Side-chain swaps in a minibinder against Down syndrome cell adhesion molecule 1

A tyrosine on a β-strand marked the middle of the site on the target, Down syndrome cell adhesion molecule 1 from Paramuricea clavata. The binder was an 85-residue miniprotein. All structures and outcomes here were predicted by computation, and none was measured.

Target sequence: MLTILTNIDNNLFSFRPMPDITWQKGTLNKGTRNLVNGPKYVMSNFNKRLTIKNLNTADNGNYVCTISRAANSKIHQATLTVIETPVIKDLYPANQVRHIGNFTILTCMVTGTFSNARFSVNWYRNGVRLSQSSRITMRYRTHGGYRNYTLNVTKLNKDVDSGMYQCFAKNDGGEDMAYTAVNVQSKSAQIYINRLSSSELL

Starting binder: MVRARILEAEALELPNYPPAWVHARVELPDGSRRKLILNVEDKADARRFLRLAGDRYIEVDGDSPRRVRVGGKLYRAFIRSKRRR

Structure prediction before any mutation:
């Protein structure tokens, strides 16, 4: 819920019948449309206050307050920008095992306002932020209402690349996080251990 | 420090990999919720956290917790909050 107030000039208007106050959405040079009381807009306090309910990104734009009296008029404007908080809808694959020397690709599916200047998605491994390198590639692909951020790690090393991975998404509206585990193992070591466990067949 | 209610907590462990972590979701006194990933010393320490947090409350150092106390021990969090509510 957002309330916009106008500041009425009291010089001439305070000594005369109240001016007509109307609210519009749009820009003066490209056209405006009048707003009316209803479930979306509430104008109160003699139309000095505009309340916009159930805000979403469709409400973005310019709002105009027109104060008129006979041949005199005054205009106030405000720009509204609604920012949808990031949401991580999925982080996949879930908890995986990989072999040394192989690769893994993690996908983080994010929604929200991407055009916000502070929008970012960052990847972390064991609490440390990851950067592009010869073994680490981070990219994204945009689909209709979401983005898929991918983390590709190649030439997997057991001690360095095993652990907890996080996807963090943020903008000025808020932030979200998801996590998954990657376990990098030697296949030869697994086979050897199983054979030692089977030595009891004697 | 203020008390935060535990909504869920679990240890994050990997086979044959000594490091471990704790994921906890908590509710602050104002009703807002946070996701926390806690650094712990090892798998035994993760289990100790879960045992001590069995009282359903932990102490946190503010609205954006970076430090968490349970059973007299201090844990450092790498924190990302969800939107309020």

That tyrosine, the target's Y179, met E10, L12, H23 and I37 of the binder. Each step altered the template, meaning the best design so far, and was compared with it. All swaps were in the binder, and any residue numbered above 85 belongs to the target.

Step 1. K35Y replaced a strand lysine that formed a salt bridge with D176, packed against M177 and hydrogen-bonded to its backbone. With the swap introduced, predicted affinity fell, and the starting design remained the template. The variant could not be placed reliably on the target. Tyrosine lacks a positive charge, so losing the pairing with D176 was a likely cause.

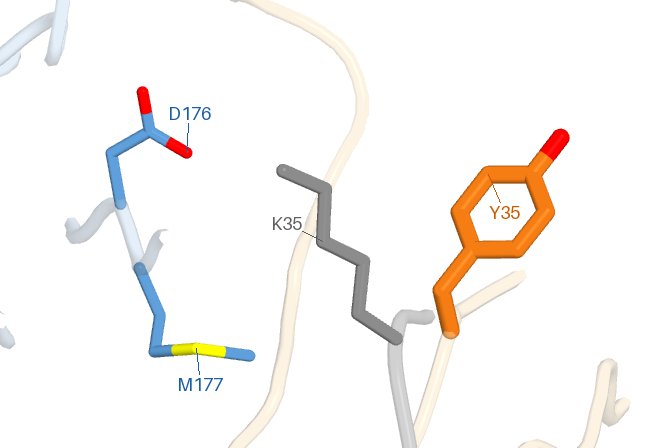
K35Y beside target D176 and M177, with the old side chain gray, the new one orange and target residues blue, as in every close-up. The close-ups each come from a single predicted structure, whose polar contacts are dashed; a bond that most other predictions lack is treated as absent in the text.

Step 2. L14F changed a leucine on the first strand that rested against G163, A181 and N183. The swap weakened predicted binding and was dropped. No dependable binding geometry emerged, though a rigid ring may have been too bulky for the space leucine filled.

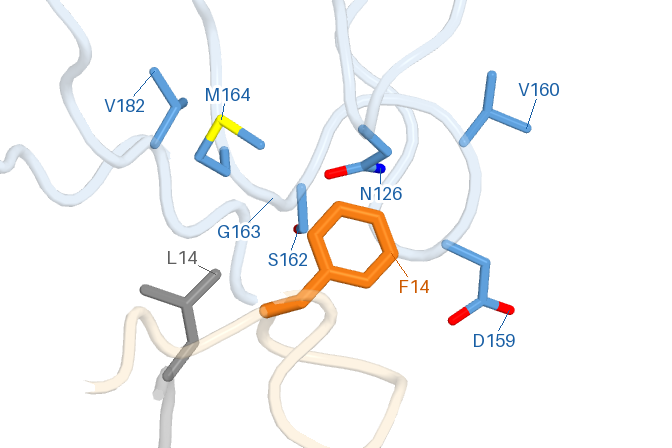
L14F laid onto the earlier pose, near target S162, G163, M164 and V182.

Step 3. L12G/L14D/K35E altered the same leucine and lysine, along with L12, which lay against Y179. The result was a looser predicted binder than the template, with no trustworthy pose, and was discarded. The swaps removed hydrophobic surface and put an acid where lysine had faced acidic D176. Any of these could have hurt.

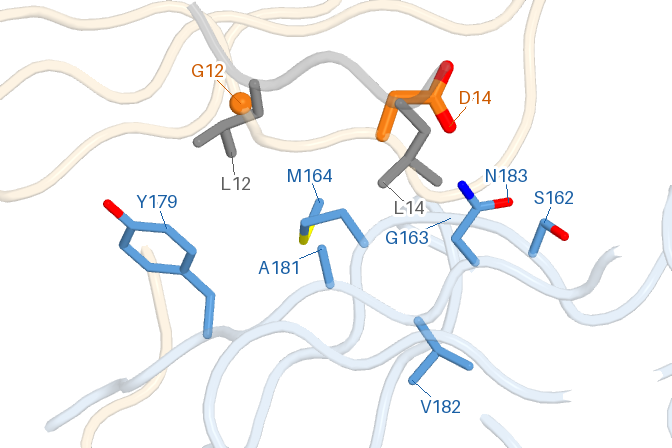
L14D and L12G laid onto the earlier pose, near target G163, M164, Y179, A181 and N183.

Step 4. Y17H/W21S replaced two aromatics. Y17, in a loop, touched S162 and G163 and hydrogen-bonded to the S162 backbone, while W21, on the second strand, covered G163 and M164. Predicted affinity dropped, and the template stayed. The model again found no convincing placement. Smaller, more polar side chains probably covered this patch poorly, although the two effects could not be separated.

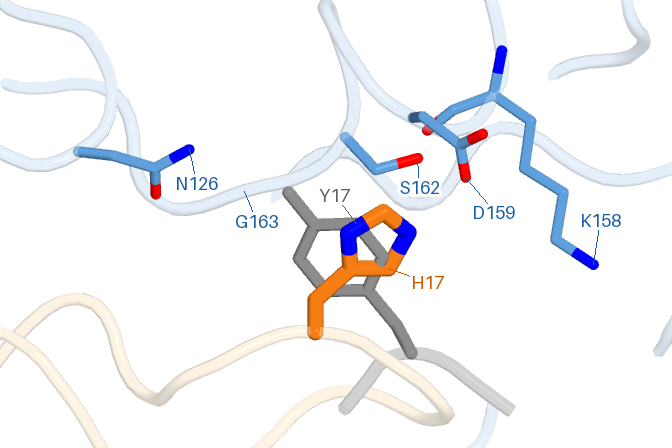
Y17H near target D159, S162 and G163.

Step 5. S81A removed the hydroxyl from a serine on the last strand that only grazed E175 and D176. The swap strengthened predicted binding and entered the template. A81 packed against both residues. Its methyl group may have settled there more easily than a hydroxyl with no steady partner.

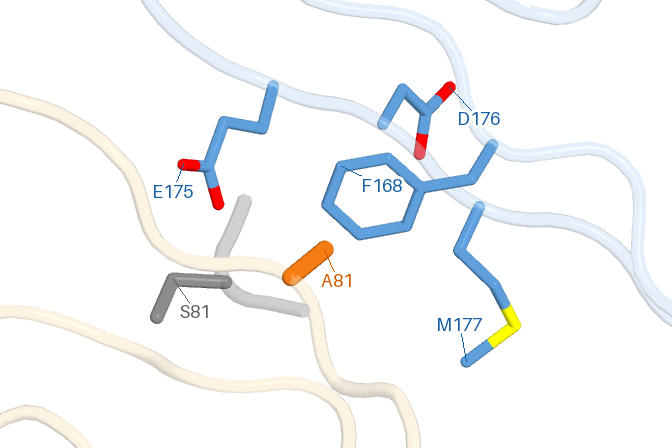
S81A near target F168, E175 and D176.

Step 6. I79L changed a loop isoleucine that lay against Y124, Q166 and F168 and made a backbone hydrogen bond to Q166. The variant was predicted to bind more loosely and was set aside. The binder shifted, leaving L79 against E175 and bringing its S64 and P65 to F168 and Y124. The E10–Y179 hydrogen bond and the K35–D176 salt bridge were lost, which probably outweighed the gains.

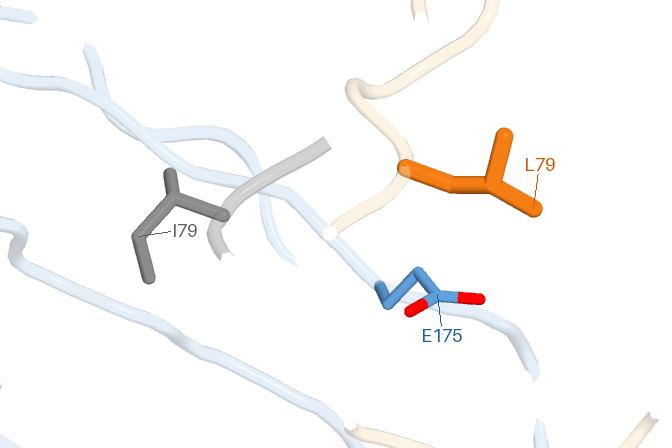
I79L near target E175, with the old binder laid onto the new pose.

Step 7. P15E replaced a proline in the loop after the first strand, whose only contact was a backbone hydrogen bond to N183. Predicted affinity rose, and the swap was carried forward. E15 kept that bond, added a backbone bond to Q185 and packed against A189, Q190 and Y192. Both its backbone and its side chain hydrogen-bonded to the Q190 backbone. Farther along, the binder's A9 paired backbone to backbone with L196. The glutamate appeared to help fasten the first strand along the target's C-terminal segment.

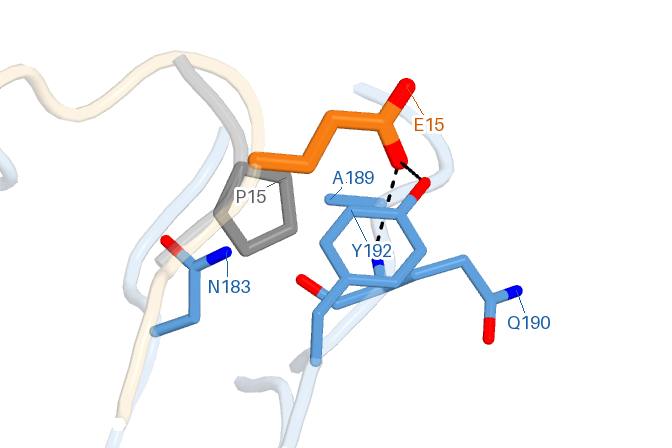
P15E near target N183, A189, Q190 and Y192, with the old binder laid onto the new pose.

Step 8. L12F/Y17S changed L12, by then against M164 and A181, and Y17, still packed and hydrogen-bonded at S162. The pair greatly weakened predicted binding and was rejected. F12 lay against I193 and R195, while S17 made only glancing contacts. The pose moved, with A9 pairing with S198 instead of L196 and E10 losing its bond to Y179. The larger ring may have pushed the strand out of register, but the missing tyrosine could also have contributed.

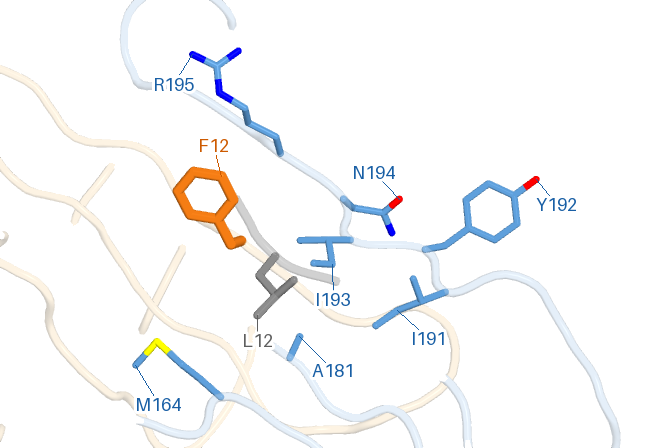
L12F near target M164, A181, I193 and R195.

Step 9. I79N/K82R replaced I79, still against Y124, Q166 and F168, and K82, a last-strand residue that touched E175 and bonded to it through its backbone. The result was a tighter predicted binder and became the template. Yet N79 only brushed Q166, F168 and M177, and R82 had no stable partner. The contacts did not explain the gain, and neither swap could be credited alone.

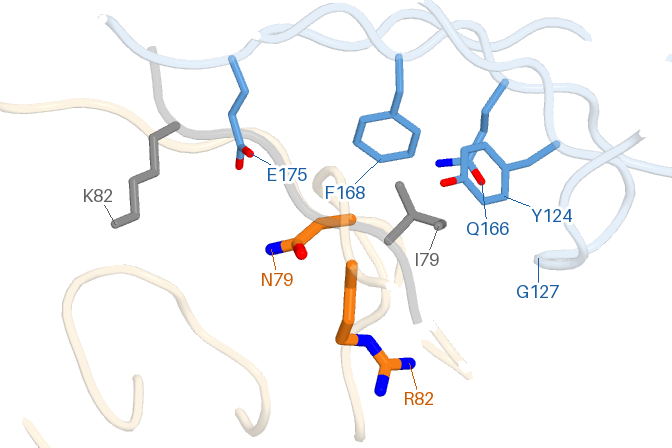
I79N/K82R near target Y124, Q166, F168 and E175.

Step 10. R80K exchanged a loop arginine that packed against E175 and formed a salt bridge with it. Predicted affinity fell, so the arginine was retained. K80 scarcely reached F168 and E175, although N79 gained contact with F168. The charge was unchanged, which suggested that the shorter lysine could not reproduce the reach and packing of arginine.

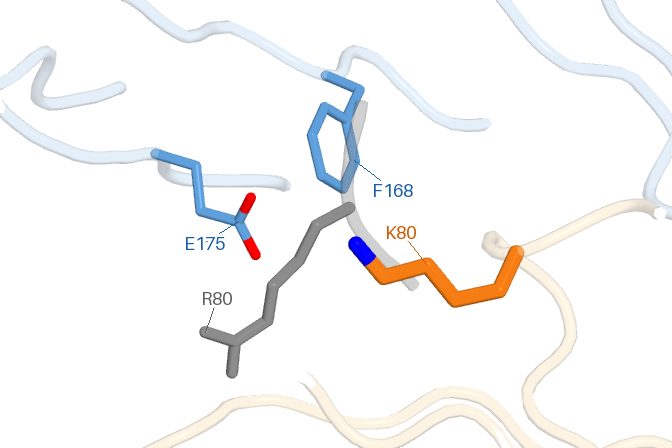
R80K near target F168 and E175, with the old binder laid onto the new pose.

Step 11. L50R changed a leucine in the binder's helix that rested on N194. The swap sharply weakened predicted binding and was not kept. R50 touched N194 and L196, and the binder's E8 gained a salt bridge with R195. However, the H23–Y179 hydrogen bond disappeared, as did the packing of K35 on M177 and R56 on L196. A long, charged side chain here may have unsettled the wider interface.

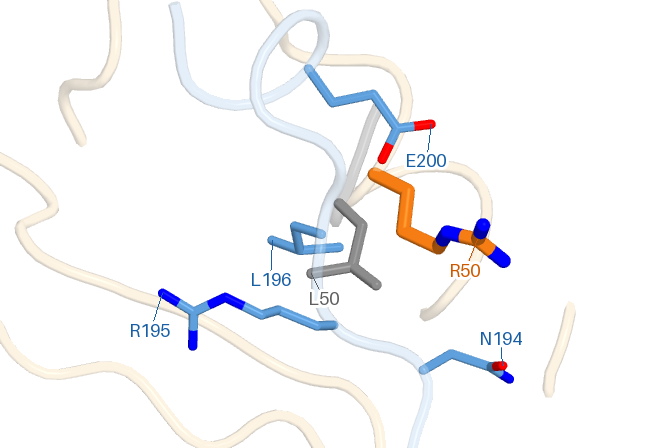
L50R near target N194, R195, L196 and E200.

Step 12. A11T/R80N/A81I altered A11, which paired backbone to backbone with N194, the salt-bridging R80, and A81, by then only lightly touching F168 and E175. The variant was predicted to bind about as tightly as the template, which stayed. T11 kept the pairing and added hydrogen bonds and packing at N194. N80 bonded to Y124 and Q166, and I81 packed against F168. These gains may have offset the lost salt bridge.

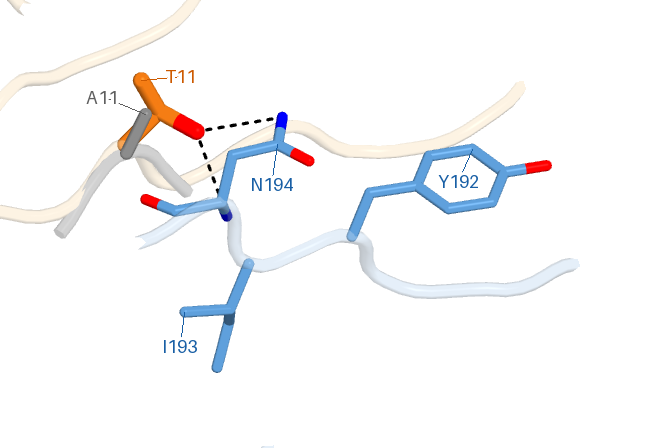
A11T near target Y192, I193 and N194.

Step 13. R33Q/R82Y/R85Y replaced three arginines. R33 and R82, both on strands, had no lasting target contact, and the terminal R85 sat near the like charge of R129. Predicted affinity held roughly steady, and the swaps were not adopted. Y82 packed against E175, Q33 and Y85 found no regular partner, and R80 lost its salt bridge. Small gains and losses at the rim probably cancelled.

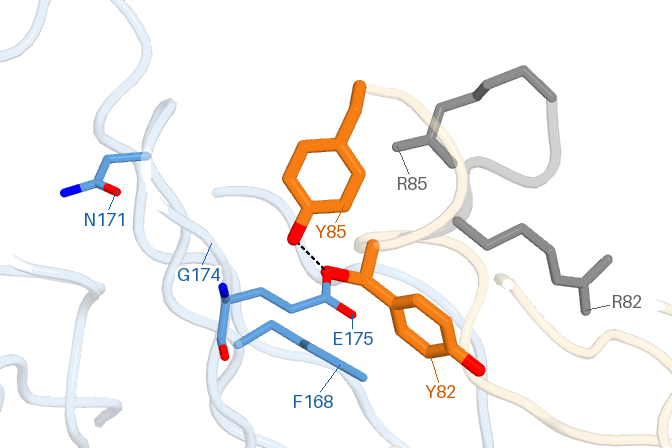
R85Y and R82Y with target F168, N171, G174 and E175, the old binder laid onto the new pose.

Step 14. E15G removed the glutamate side chain that packed on A189, Q190 and Y192 and hydrogen-bonded to the latter two. The swap weakened predicted binding by a wide margin, and E15 stayed. G15 hardly met N183, the binder shifted, and A9 lost its pairing with L196. Glycine, like glutamate, has the backbone NH that proline lacks, so that group alone was unlikely to explain step 7. The side chain seemed to matter, and glycine's flexibility may have added to the loss.

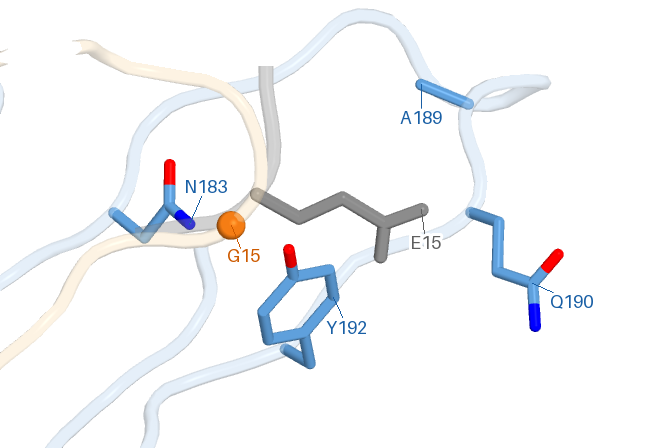
E15G near target N183, A189, Q190 and Y192.

Step 15. I6E changed a first-strand isoleucine at the fringe of L196. The result was a looser predicted binder, and the template was unchanged. E6 remained just as marginal, but A9 and R56 stopped packing on L196, and the R80–E175 salt bridge was lost. A charge may have disrupted the nonpolar surroundings of L196.

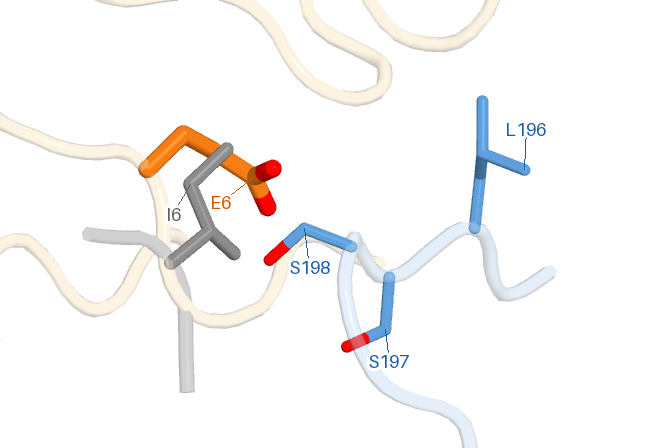
I6E near target L196, S197 and S198.

Step 16. L12I/P19R/H23A changed L12, then against A181 and I193, the loop residue P19, which had no steady contact, and H23, which packed on Y179 and hydrogen-bonded to it from the second strand. Predicted affinity rose, and all three swaps were kept. I12 touched M164, Y179 and I193, R19 reached N126, and A23 still lay against Y179 without the hydrogen bond. The binder's I6 also settled onto L196. Isoleucine suits β-strands, and the smaller A23 may have made room for it, but no swap was tested alone.

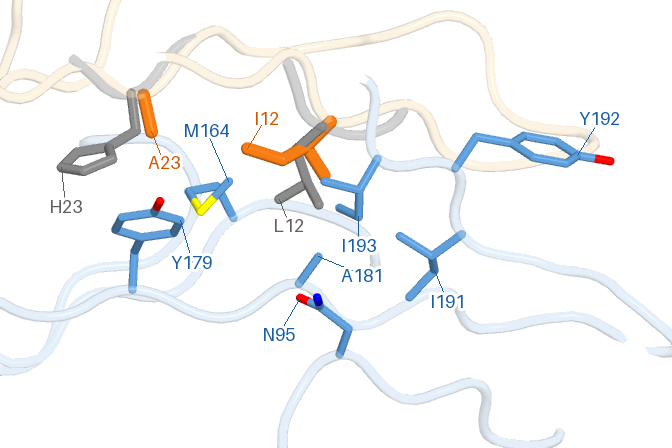
L12I and H23A near target M164, Y179, A181 and I193.

The design from step 16 was the best overall. It carried L12I/P15E/P19R/H23A/I79N/S81A/K82R, had a confidently modelled interface and was predicted to bind far better than the start.

Final binder: MVRARILEAEAIELENYPRAWVAARVELPDGSRRKLILNVEDKADARRFLRLAGDRYIEVDGDSPRRVRVGGKLYRAFNRARRRR

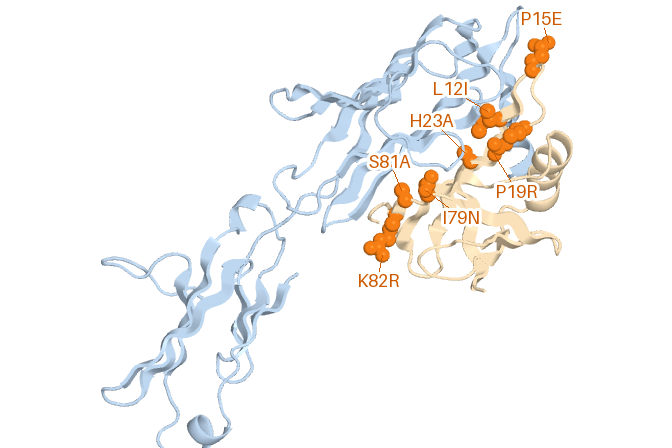
The final complex, with the target pale blue, the binder pale orange and side chains that differ from the start as orange spheres.

For this target, the predictions favored a binder strand running along Y192 to L196, paired through the backbones of A9, A11 and E13 and secured by glutamate at 15. Around M164, Y179 and I193 they favored aliphatic packing from I12 and I37, with E10 bonding to Y179 and R195. Alanine sufficed at 23 alongside its companion swaps. The preferred designs also kept leucine at 14, aromatics at 17 and 21 over S162 to M164, lysine at 35 facing D176, and nonpolar residues at 6 and 50 near L196. The rim near E175 was more tolerant, though single swaps favored alanine over serine at 81 and arginine over lysine at 80.

The predictions argued against glycine at 15, new charges at 6 or 50, phenylalanine at 14, leucine at 79 and loss of the positive charge at 35. Phenylalanine at 12 and smaller residues at 17 and 21 were also disfavored, but were seen only in combinations.